Substitutions in a nanobody against FluMu transposase A

The target is Mu-like prophage FluMu transposase A from Pasteurellaceae, possibly a single domain of it.

Target sequence: MLKLKDFYSVQELFEFHSQYLPSSIRRIKDKAERENWESRKRVGKGGGKEYALSSMPQALQDEIRNKLLF

Starting nanobody, numbered sequentially along the chain: QVQLVESGGGSVQAGGSLRLSCAASGNTRSIDVYGWFRQAPGKEREGVAALFRDLGRAYYADSVKGRFTVSLDNAKNTVYLQMNSLKPEDTALYYCAAFQAEDINGNIIVYTPLYWGQGTQVTVSA

Backbone model:
Amino acid sequence: MLKLKDFYSVQELFEFHSQYLPSSIRRIKDKAERENWESRKRVGKGGGKEYALSSMPQALQDEIRNKLLF
Amino acid sequence: QVQLVESGGGSVQAGGSLRLSCAASGNTRSIDVYGWFRQAPGKEREGVAALFRDLGRAYYADSVKGRFTVSLDNAKNTVYLQMNSLKPEDTALYYCAAFQAEDINGNIIVYTPLYWGQGTQVTVSA
Repeated sequence: MLKLKDFYSVQELFEFHSQYLPSSIRRIKDKAERENWESRKRVGKGGGKEYALSSMPQALQDEIRNKLLF
Repeated sequence: QVQLVESGGGSVQAGGSLRLSCAASGNTRSIDVYGWFRQAPGKEREGVAALFRDLGRAYYADSVKGRFTVSLDNAKNTVYLQMNSLKPEDTALYYCAAFQAEDINGNIIVYTPLYWGQGTQVTVSA
């Protein structure tokens, strides 16, 4: 059984330690806003935004999917 | 409702190539992901490759990246695993699996491996 998410918080993205993302939460959020990633309001986790995986750069999408599958 | 039959396994020397086939029949339109798994004696079954049909994208375990390629022939409903530069460590029983997606609460997508083939043996000698 494999689990993937459609939306990720900036904290979750930071924890991937991706080579395609800046190395701080603030800079990741700035990148998501500058590039107009699709977002939604996070529920029940102290608020904030979640960003749609499908709206991120393709190289980042591929890295995240590969890490979660294997 | 879906049957999967693997073929193409065999014995080959290190550095050789093999192509595995997985023929799918039945209600194949319901399948969202095809996966290849392998199990060596005394080891747990591990994922090798996954092909997401809607995305048209494939993902690989680090141990096989650059050497293995998964593909789908929609006309034949057949999934292939091209294995190049084979190593003795690739010796295993190889399984094809078919997954269906379920959207949980509009956020988490769970892929359940509902259908499995019987497996085909790959043996790589030094």

Every structure and effect on binding below is a prediction model's presumably reasonable guess, and none has been measured.

Problem 1. With the starting nanobody as the reference, what does L55→G/P113→R do?

Solution. It is predicted to diminish binding sharply. The binder's L55, in the CDR2 loop, rests against target R65, while its P113, in CDR3, only grazes target M1. Glycine removes a packing side chain, and arginine replaces a rigid ring with a long, charged chain. Either could be costly, and the variant cannot be placed reliably enough to show new contacts.

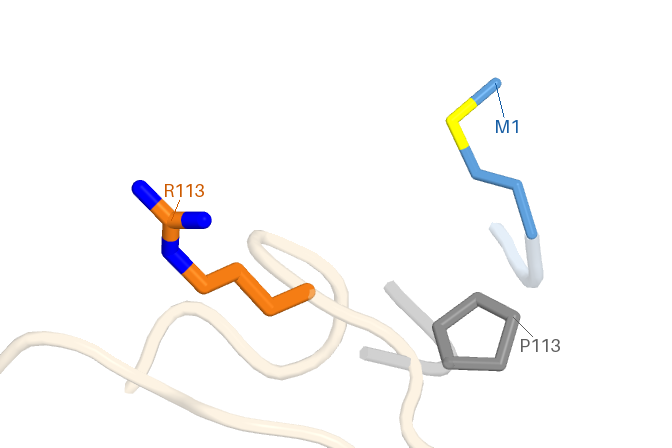
P113→R overlaid on the reference pose near target M1, with the old side chain gray, the new one orange and the target blue. Each close-up shows one of several predicted models, with close polar atoms joined by dashes; the text goes by what most predictions agree on, which may be fewer bonds.

Problem 2. How does the CDR3 pair Y111→S/P113→E compare with the reference?

Solution. It ranks far lower. The binder's Y111 pairs its backbone with target L2 and lays its ring against target L2 and L4. Serine could keep the backbone hydrogen bond but is too small to cover those leucines. The variant's position is uncertain, and losing the proline may also matter.

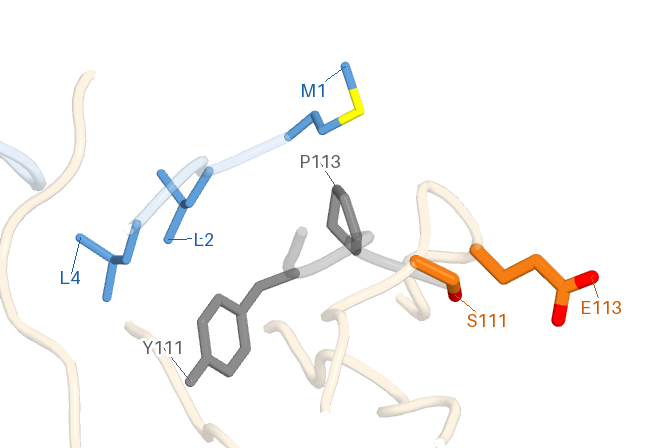
Y111→S/P113→E overlaid on the reference pose, with target M1, L2 and L4.

Problem 3. What follows from Y59→W/G106→P, in CDR2 and CDR3 respectively?

Solution. The pair is predicted to destabilize the complex greatly. The binder's Y59 hydrogen-bonds to target D62 and lies along the helical residues D62, R65, N66 and L69. Its G106 makes a backbone hydrogen bond to target R40. No dependable pose emerges, but tryptophan may fit the helix poorly, and proline may forbid a turn that glycine allows.

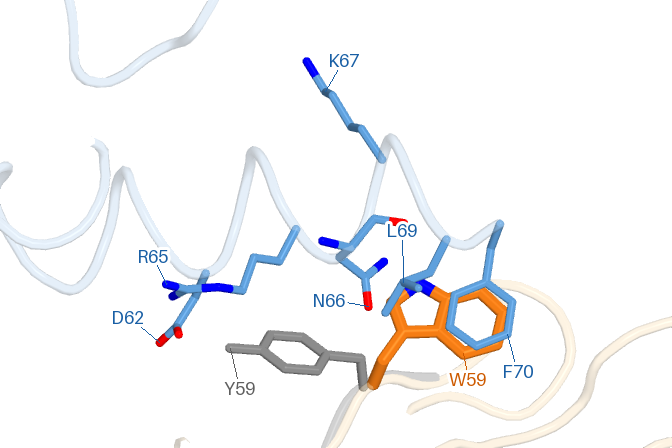
Y59→W overlaid on the reference pose, beside target D62, R65, N66 and L69.

Problem 4. How does the nanobody fare with phenylalanine in both loops, Y59→F/I108→F?

Solution. It comes out far behind in the prediction, with no clear placement. Phenylalanine keeps the ring of binder Y59 but lacks the hydroxyl suited to target D62. It also adds bulk where binder I108 only brushes target K3, L4 and K5. The lost hydrogen bond is a plausible cause, though this round does not isolate it.

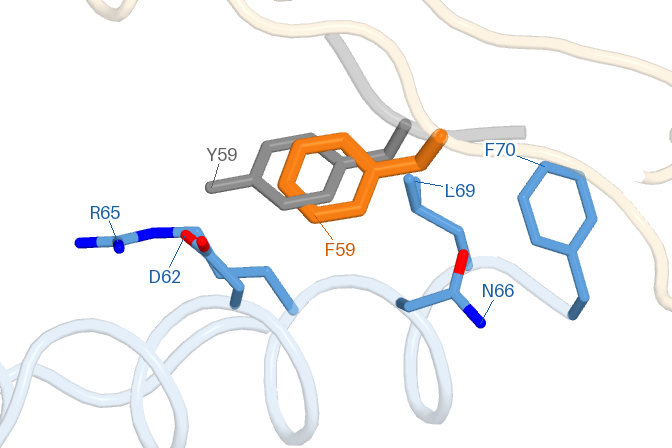
Y59→F with target D62, R65, N66, L69 and F70.

Problem 5. What is the effect of F52→Y/L55→F, both in CDR2?

Solution. The variant ranks far below the reference. The binder's F52 sits against target L4 and L69, a nonpolar patch where an added hydroxyl may find no partner. A rigid ring at binder position 55 may also fit target R65 less well than leucine. Both ideas rest on the old contacts, since the new ones are unresolved.

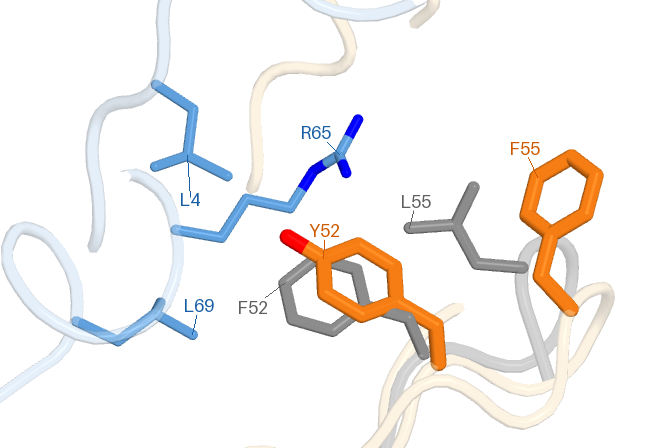
F52→Y/L55→F overlaid on the reference pose, with target L4, R65 and L69.

Problem 6. Where does Y59→P/N107→D, spanning CDR2 and CDR3, rank?

Solution. It ranks much lower and has no trustworthy pose. Proline cannot reproduce the tyrosine's reach along the target helix and may distort the binder's backbone. The binder's N107 touches target K5, hydrogen-bonds to target R40 and pairs backbones with target D6. Aspartate might suit the two basic residues, but it would also bring negative charge near D6.

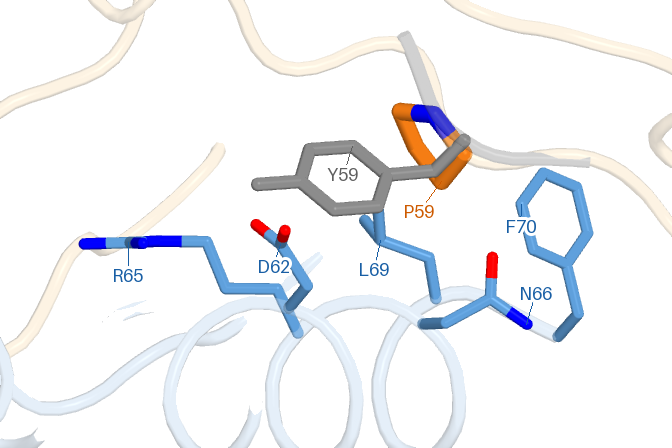
Y59→P overlaid on the reference pose, beside target D62, R65, N66 and L69.

Problem 7. What happens when CDR3 takes N107→G/P113→V?

Solution. These substitutions are predicted to diminish binding. Glycine gives up the asparagine side chain that lies against target K5 and R40, and valine removes the proline's constraint near target M1. A looser loop is a possible explanation, although the modelled complex is too uncertain to confirm it.

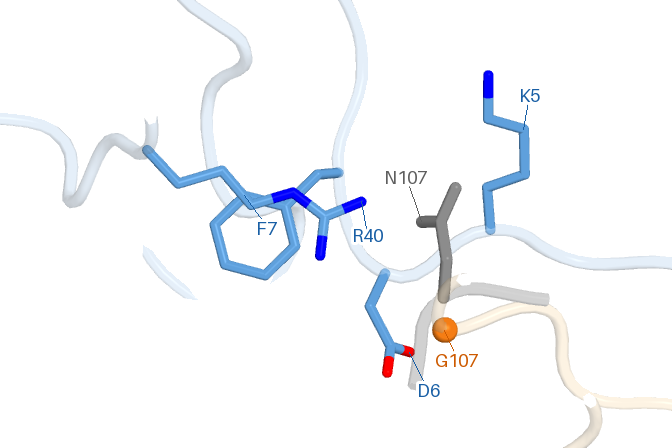
N107→G with target K5, D6, F7 and R40.

Problem 8. How does R57→N/I109→V, which shortens a side chain in each of these loops, fare?

Solution. It comes out behind in the prediction, without a settled pose. The binder's R57 touches target Q58 and forms a salt bridge with target D62, which neutral asparagine cannot do. Its I109 pairs backbones with target L4 and leans on target D6. Valine could keep that pairing but offers less packing surface.

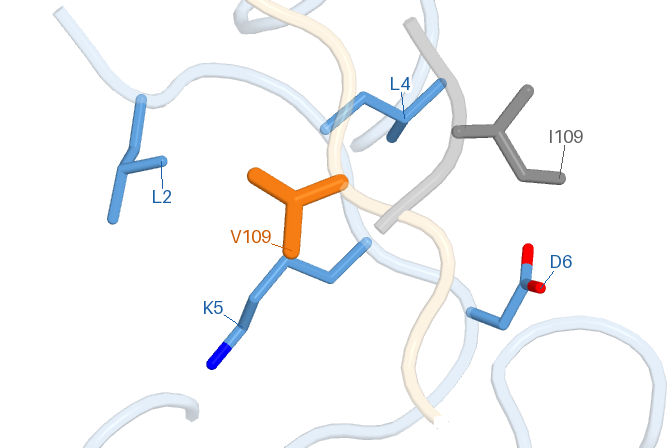
I109→V with target L2, L4, K5 and D6.

Problem 9. What comes of exchanging rings through F52→H/Y111→F?

Solution. The exchange is predicted to destabilize the complex severely. Both original rings touch target L4, and histidine is smaller and more polar than this leucine patch seems to prefer. The contacts of binder Y111 show no role for its hydroxyl, so they reveal no cost for phenylalanine, and the variant gives no reliable structure to inspect.

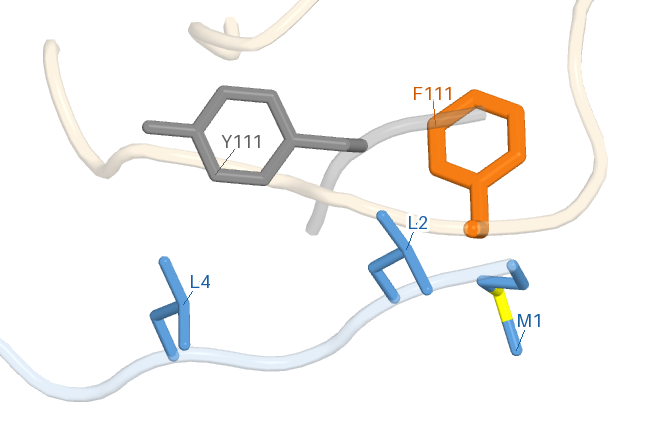
Y111→F overlaid on the reference pose, with target M1, L2 and L4.

Problem 10. How does the CDR2 pair R57→D/Y59→G affect the complex?

Solution. It is predicted to diminish binding greatly. Both original residues engage target D62. Aspartate would face that acid with a like charge, while glycine removes the hydrogen-bonding ring altogether. The variant's placement is unclear, but the loop has probably lost much of its hold on the helix.

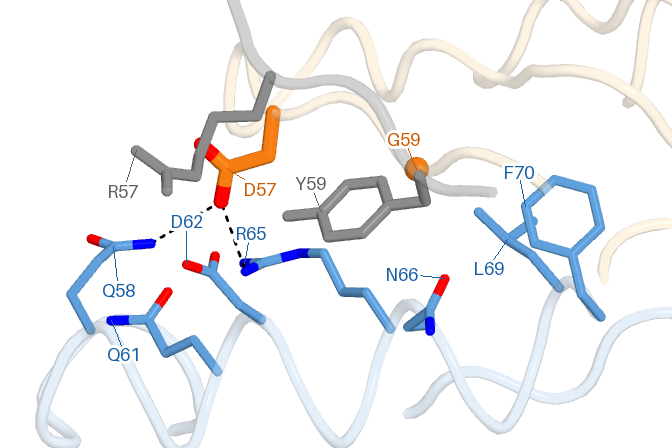
R57→D/Y59→G with target Q58, D62, R65, N66 and L69.

Problem 11. What does A50→Y/Y59→L, also within CDR2, do?

Solution. It comes out about level in the prediction, so the starting design remains the reference. The binder's A50 scarcely reaches target L69 and F70, whereas Y50 settles against both and against target L2. The binder's L59 keeps only the contact with target R65.

Elsewhere, binder I108 gains contact with target K5, and binder D103 is no longer near the like charge of target D6. However, binder G106 loses its bond to target R40, and binder I109 its packing against target D6. The new ring may compensate for the one removed, which suggests that Y59 is replaceable in some settings.

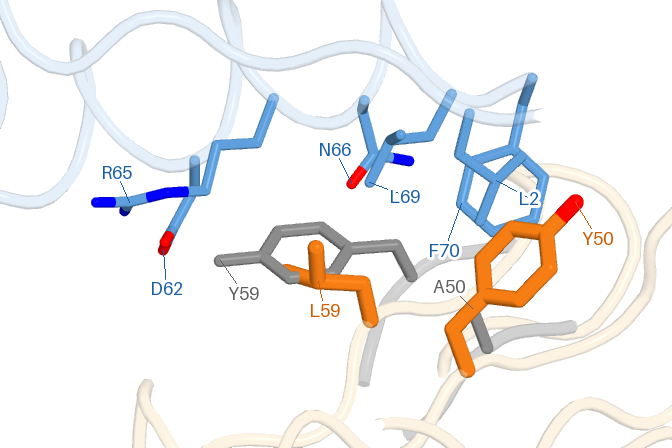
A50→Y/Y59→L with target L2, D62, R65, L69 and F70.

Problem 12. How does L55→M/N107→S compare?

Solution. It ranks lower, and its contacts cannot be assigned with confidence. Methionine is more flexible than the leucine lying against target R65. Serine is shorter than asparagine and may not reach target K5 and R40 as well. Either could account for the drop.

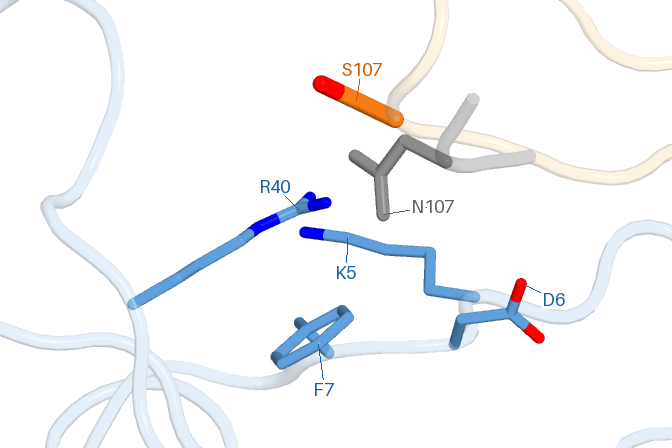
N107→S with target K5, D6, F7 and R40.

Problem 13. What is predicted for Y59→S/V110→I?

Solution. This variant comes out far behind, with no convincing pose. Serine retains a hydroxyl but probably cannot span the distance to target D62 or cover the helix, and no ring is added to compensate. The binder's V110, in CDR3, touches target M1 and K3, where the effect of isoleucine's extra carbon is unknown.

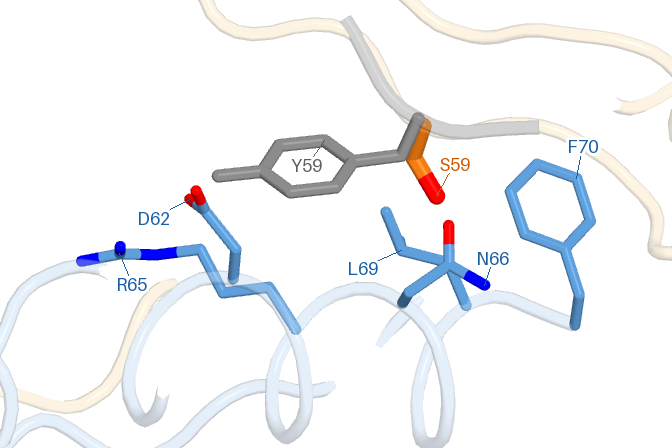
Y59→S overlaid on the reference pose, beside target D62, R65, N66 and L69.

Problem 14. What does R57→S/Y111→H do to the complex?

Solution. It is predicted to destabilize it strongly. Serine cannot form the salt bridge with target D62, and histidine offers a more polar ring to target L2 and L4. Both loops may be weakened at once, though the new arrangement is undetermined.

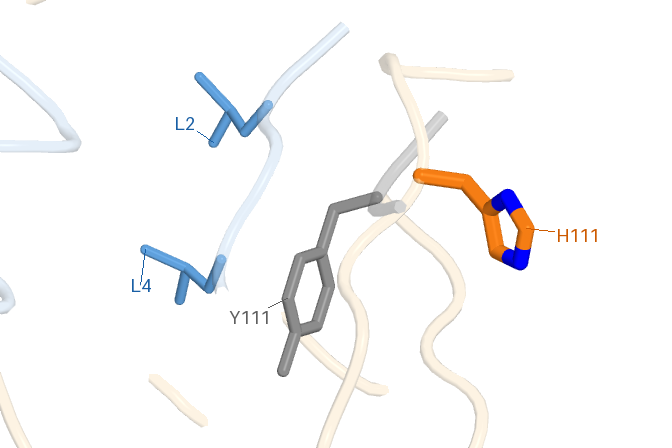
Y111→H overlaid on the reference pose, with target L2 and L4.

Problem 15. And how does the related pair R57→S/Y111→L fare?

Solution. It too ranks far below the reference and lacks a dependable pose. Leucine matches the nonpolar character of target L2 and L4 but does not have tyrosine's broad, flat face. Because this round and the previous one share R57→S, neither proves that binder position 111 requires tyrosine.

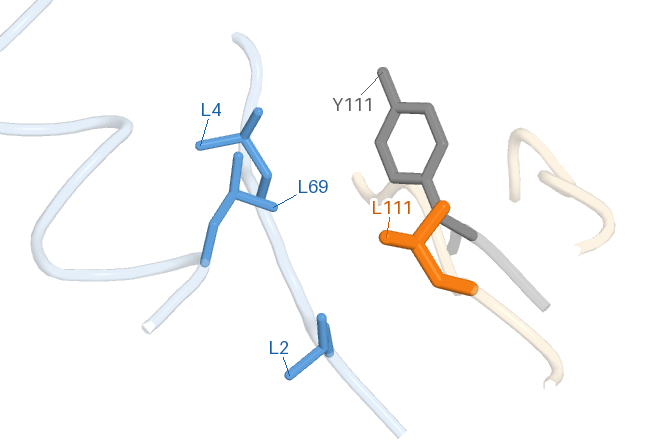
Y111→L with target L2, L4 and L69.

Problem 16. What follows from R57→K/I108→R?

Solution. The pair is predicted to boost binding, and this variant becomes the reference. The binder's K57 keeps the salt bridge with target D62 but gives up target Q58. Where binder I108 made only glancing contact, R108 forms both a salt bridge and a backbone hydrogen bond with target D6. Pairing with that acid is a likely benefit, though the substitutions are not tested separately.

The pose also shifts. The binder's F52 trades target L69 for R65 and L68, and its A50 picks up target L69. Meanwhile binder Y59 leaves target L69, and binder Y60 loses its backbone bond to target N66.

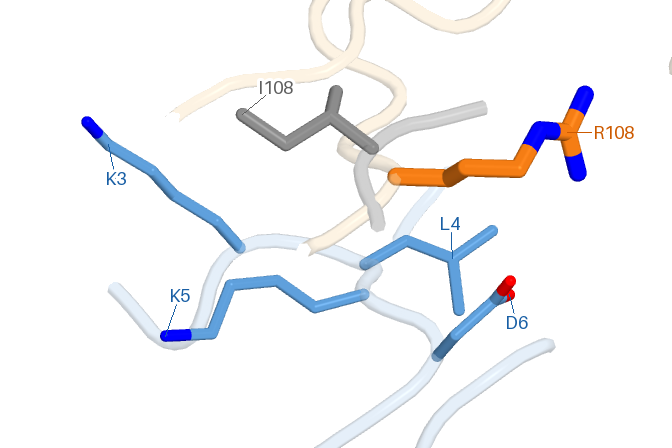
I108→R with target K3, L4, K5 and D6.

Problem 17. With K57 and R108 carried forward, what does F52→Q/N107→S do?

Solution. It is predicted to diminish binding sharply. The binder's F52 now lies against target L4, R65 and L68, a surface that polar glutamine probably covers poorly. Its N107 now hydrogen-bonds to the backbone of target D6 and F7 and rests on F7, which serine may be too short to do. The variant's own contacts remain uncertain.

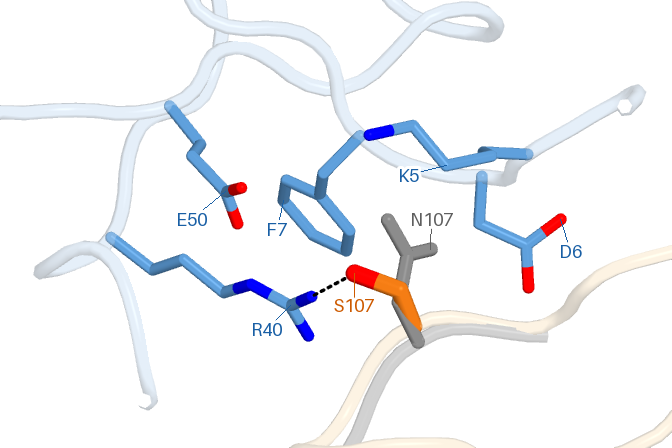
N107→S with target K5, D6, F7, R40 and E50.

Problem 18. How does the CDR3 pair F99→Q/I109→Y compare with the same reference?

Solution. It comes out behind in the prediction. The binder's F99 presses against target L68, whereas Q99 merely skims target L69. Its Y109 touches target K3 and K5 just as I109 does. The binder's F52 and V110 also lose target L68, while its F52 and Y59 regain target L69 and its A50 gains target F70. Uncovering L68 may cost more than those gains return.

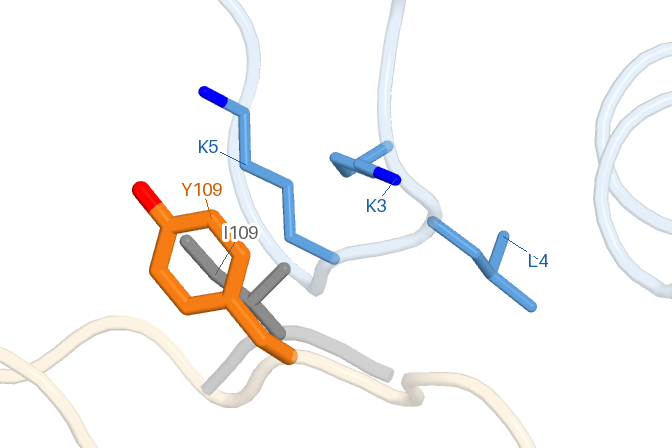
I109→Y with target K3, L4 and K5.

Problem 19. What is the effect of A101→K/I109→R, again in CDR3?

Solution. The variant ranks higher and becomes the reference. The binder's A101 has no consistent partner, but K101 reaches target D6 to form a salt bridge. Its R109 lies against target L2 and K5, despite the like charge of K5. The binder's V110 gains a backbone bond with target K3, its Y111 moves from target K3 to M1 and L2, and its A50 loses target L69. The added bridge and backbone pairing may outweigh the repulsion, but neither substitution can be credited alone.

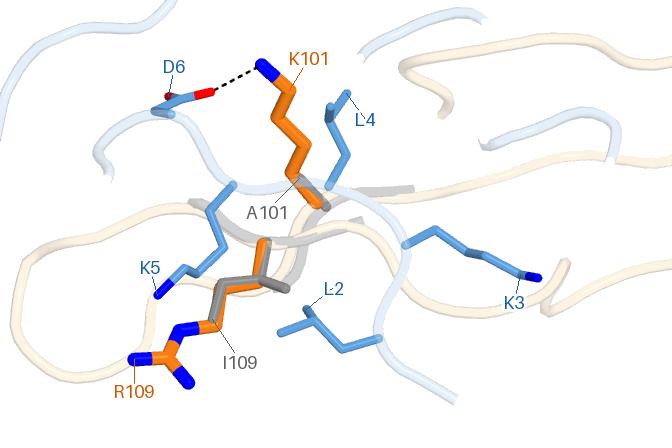
A101→K/I109→R with target L2, K3, L4, K5 and D6.

The best design overall carries R57→K/A101→K/I108→R/I109→R. It ranks far higher than the start, and its interface is predicted with moderate confidence.

Final sequence: QVQLVESGGGSVQAGGSLRLSCAASGNTRSIDVYGWFRQAPGKEREGVAALFRDLGKAYYADSVKGRFTVSLDNAKNTVYLQMNSLKPEDTALYYCAAFQKEDINGNRRVYTPLYWGQGTQVTVSA

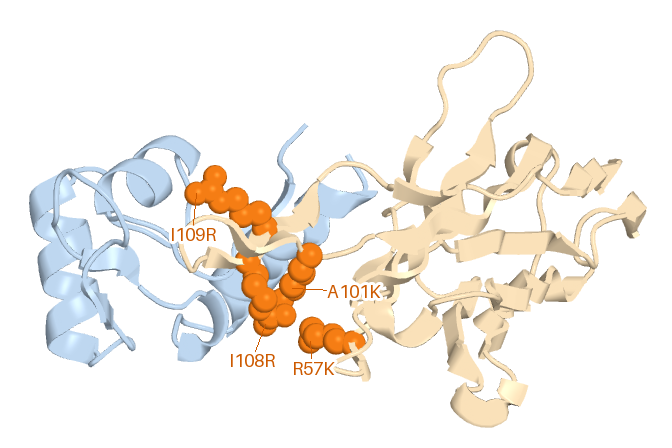
The whole final complex, with the target pale blue, the binder pale orange and the side chains that differ from the start as orange spheres.

The predictions favor a binder whose CDR3 runs along the target's first residues, with binder R108, V110 and T112 pairing backbones with target D6, L4, K3 and M1. They favor long, positive side chains facing the target's acids: binder K101 and R108 at D6, and lysine or arginine at binder position 57 near D62. Nonpolar cover comes from the binder's F52, F99 and V110 around target L4 and L68, and from its Y111 at target M1 and L2. The binder's L55 and Y59 line the target helix, while its G106 and N107 supply hydrogen bonds to target R40, D6 and F7.

The predictions argue against removing the positive charge at binder position 57, putting more polar residues at 52 or 99, and replacing N107 or Y111. Replacing Y59 holds level only alongside a new ring at position 50. Since every round changes two residues, each of these preferences is an inference from paired substitutions.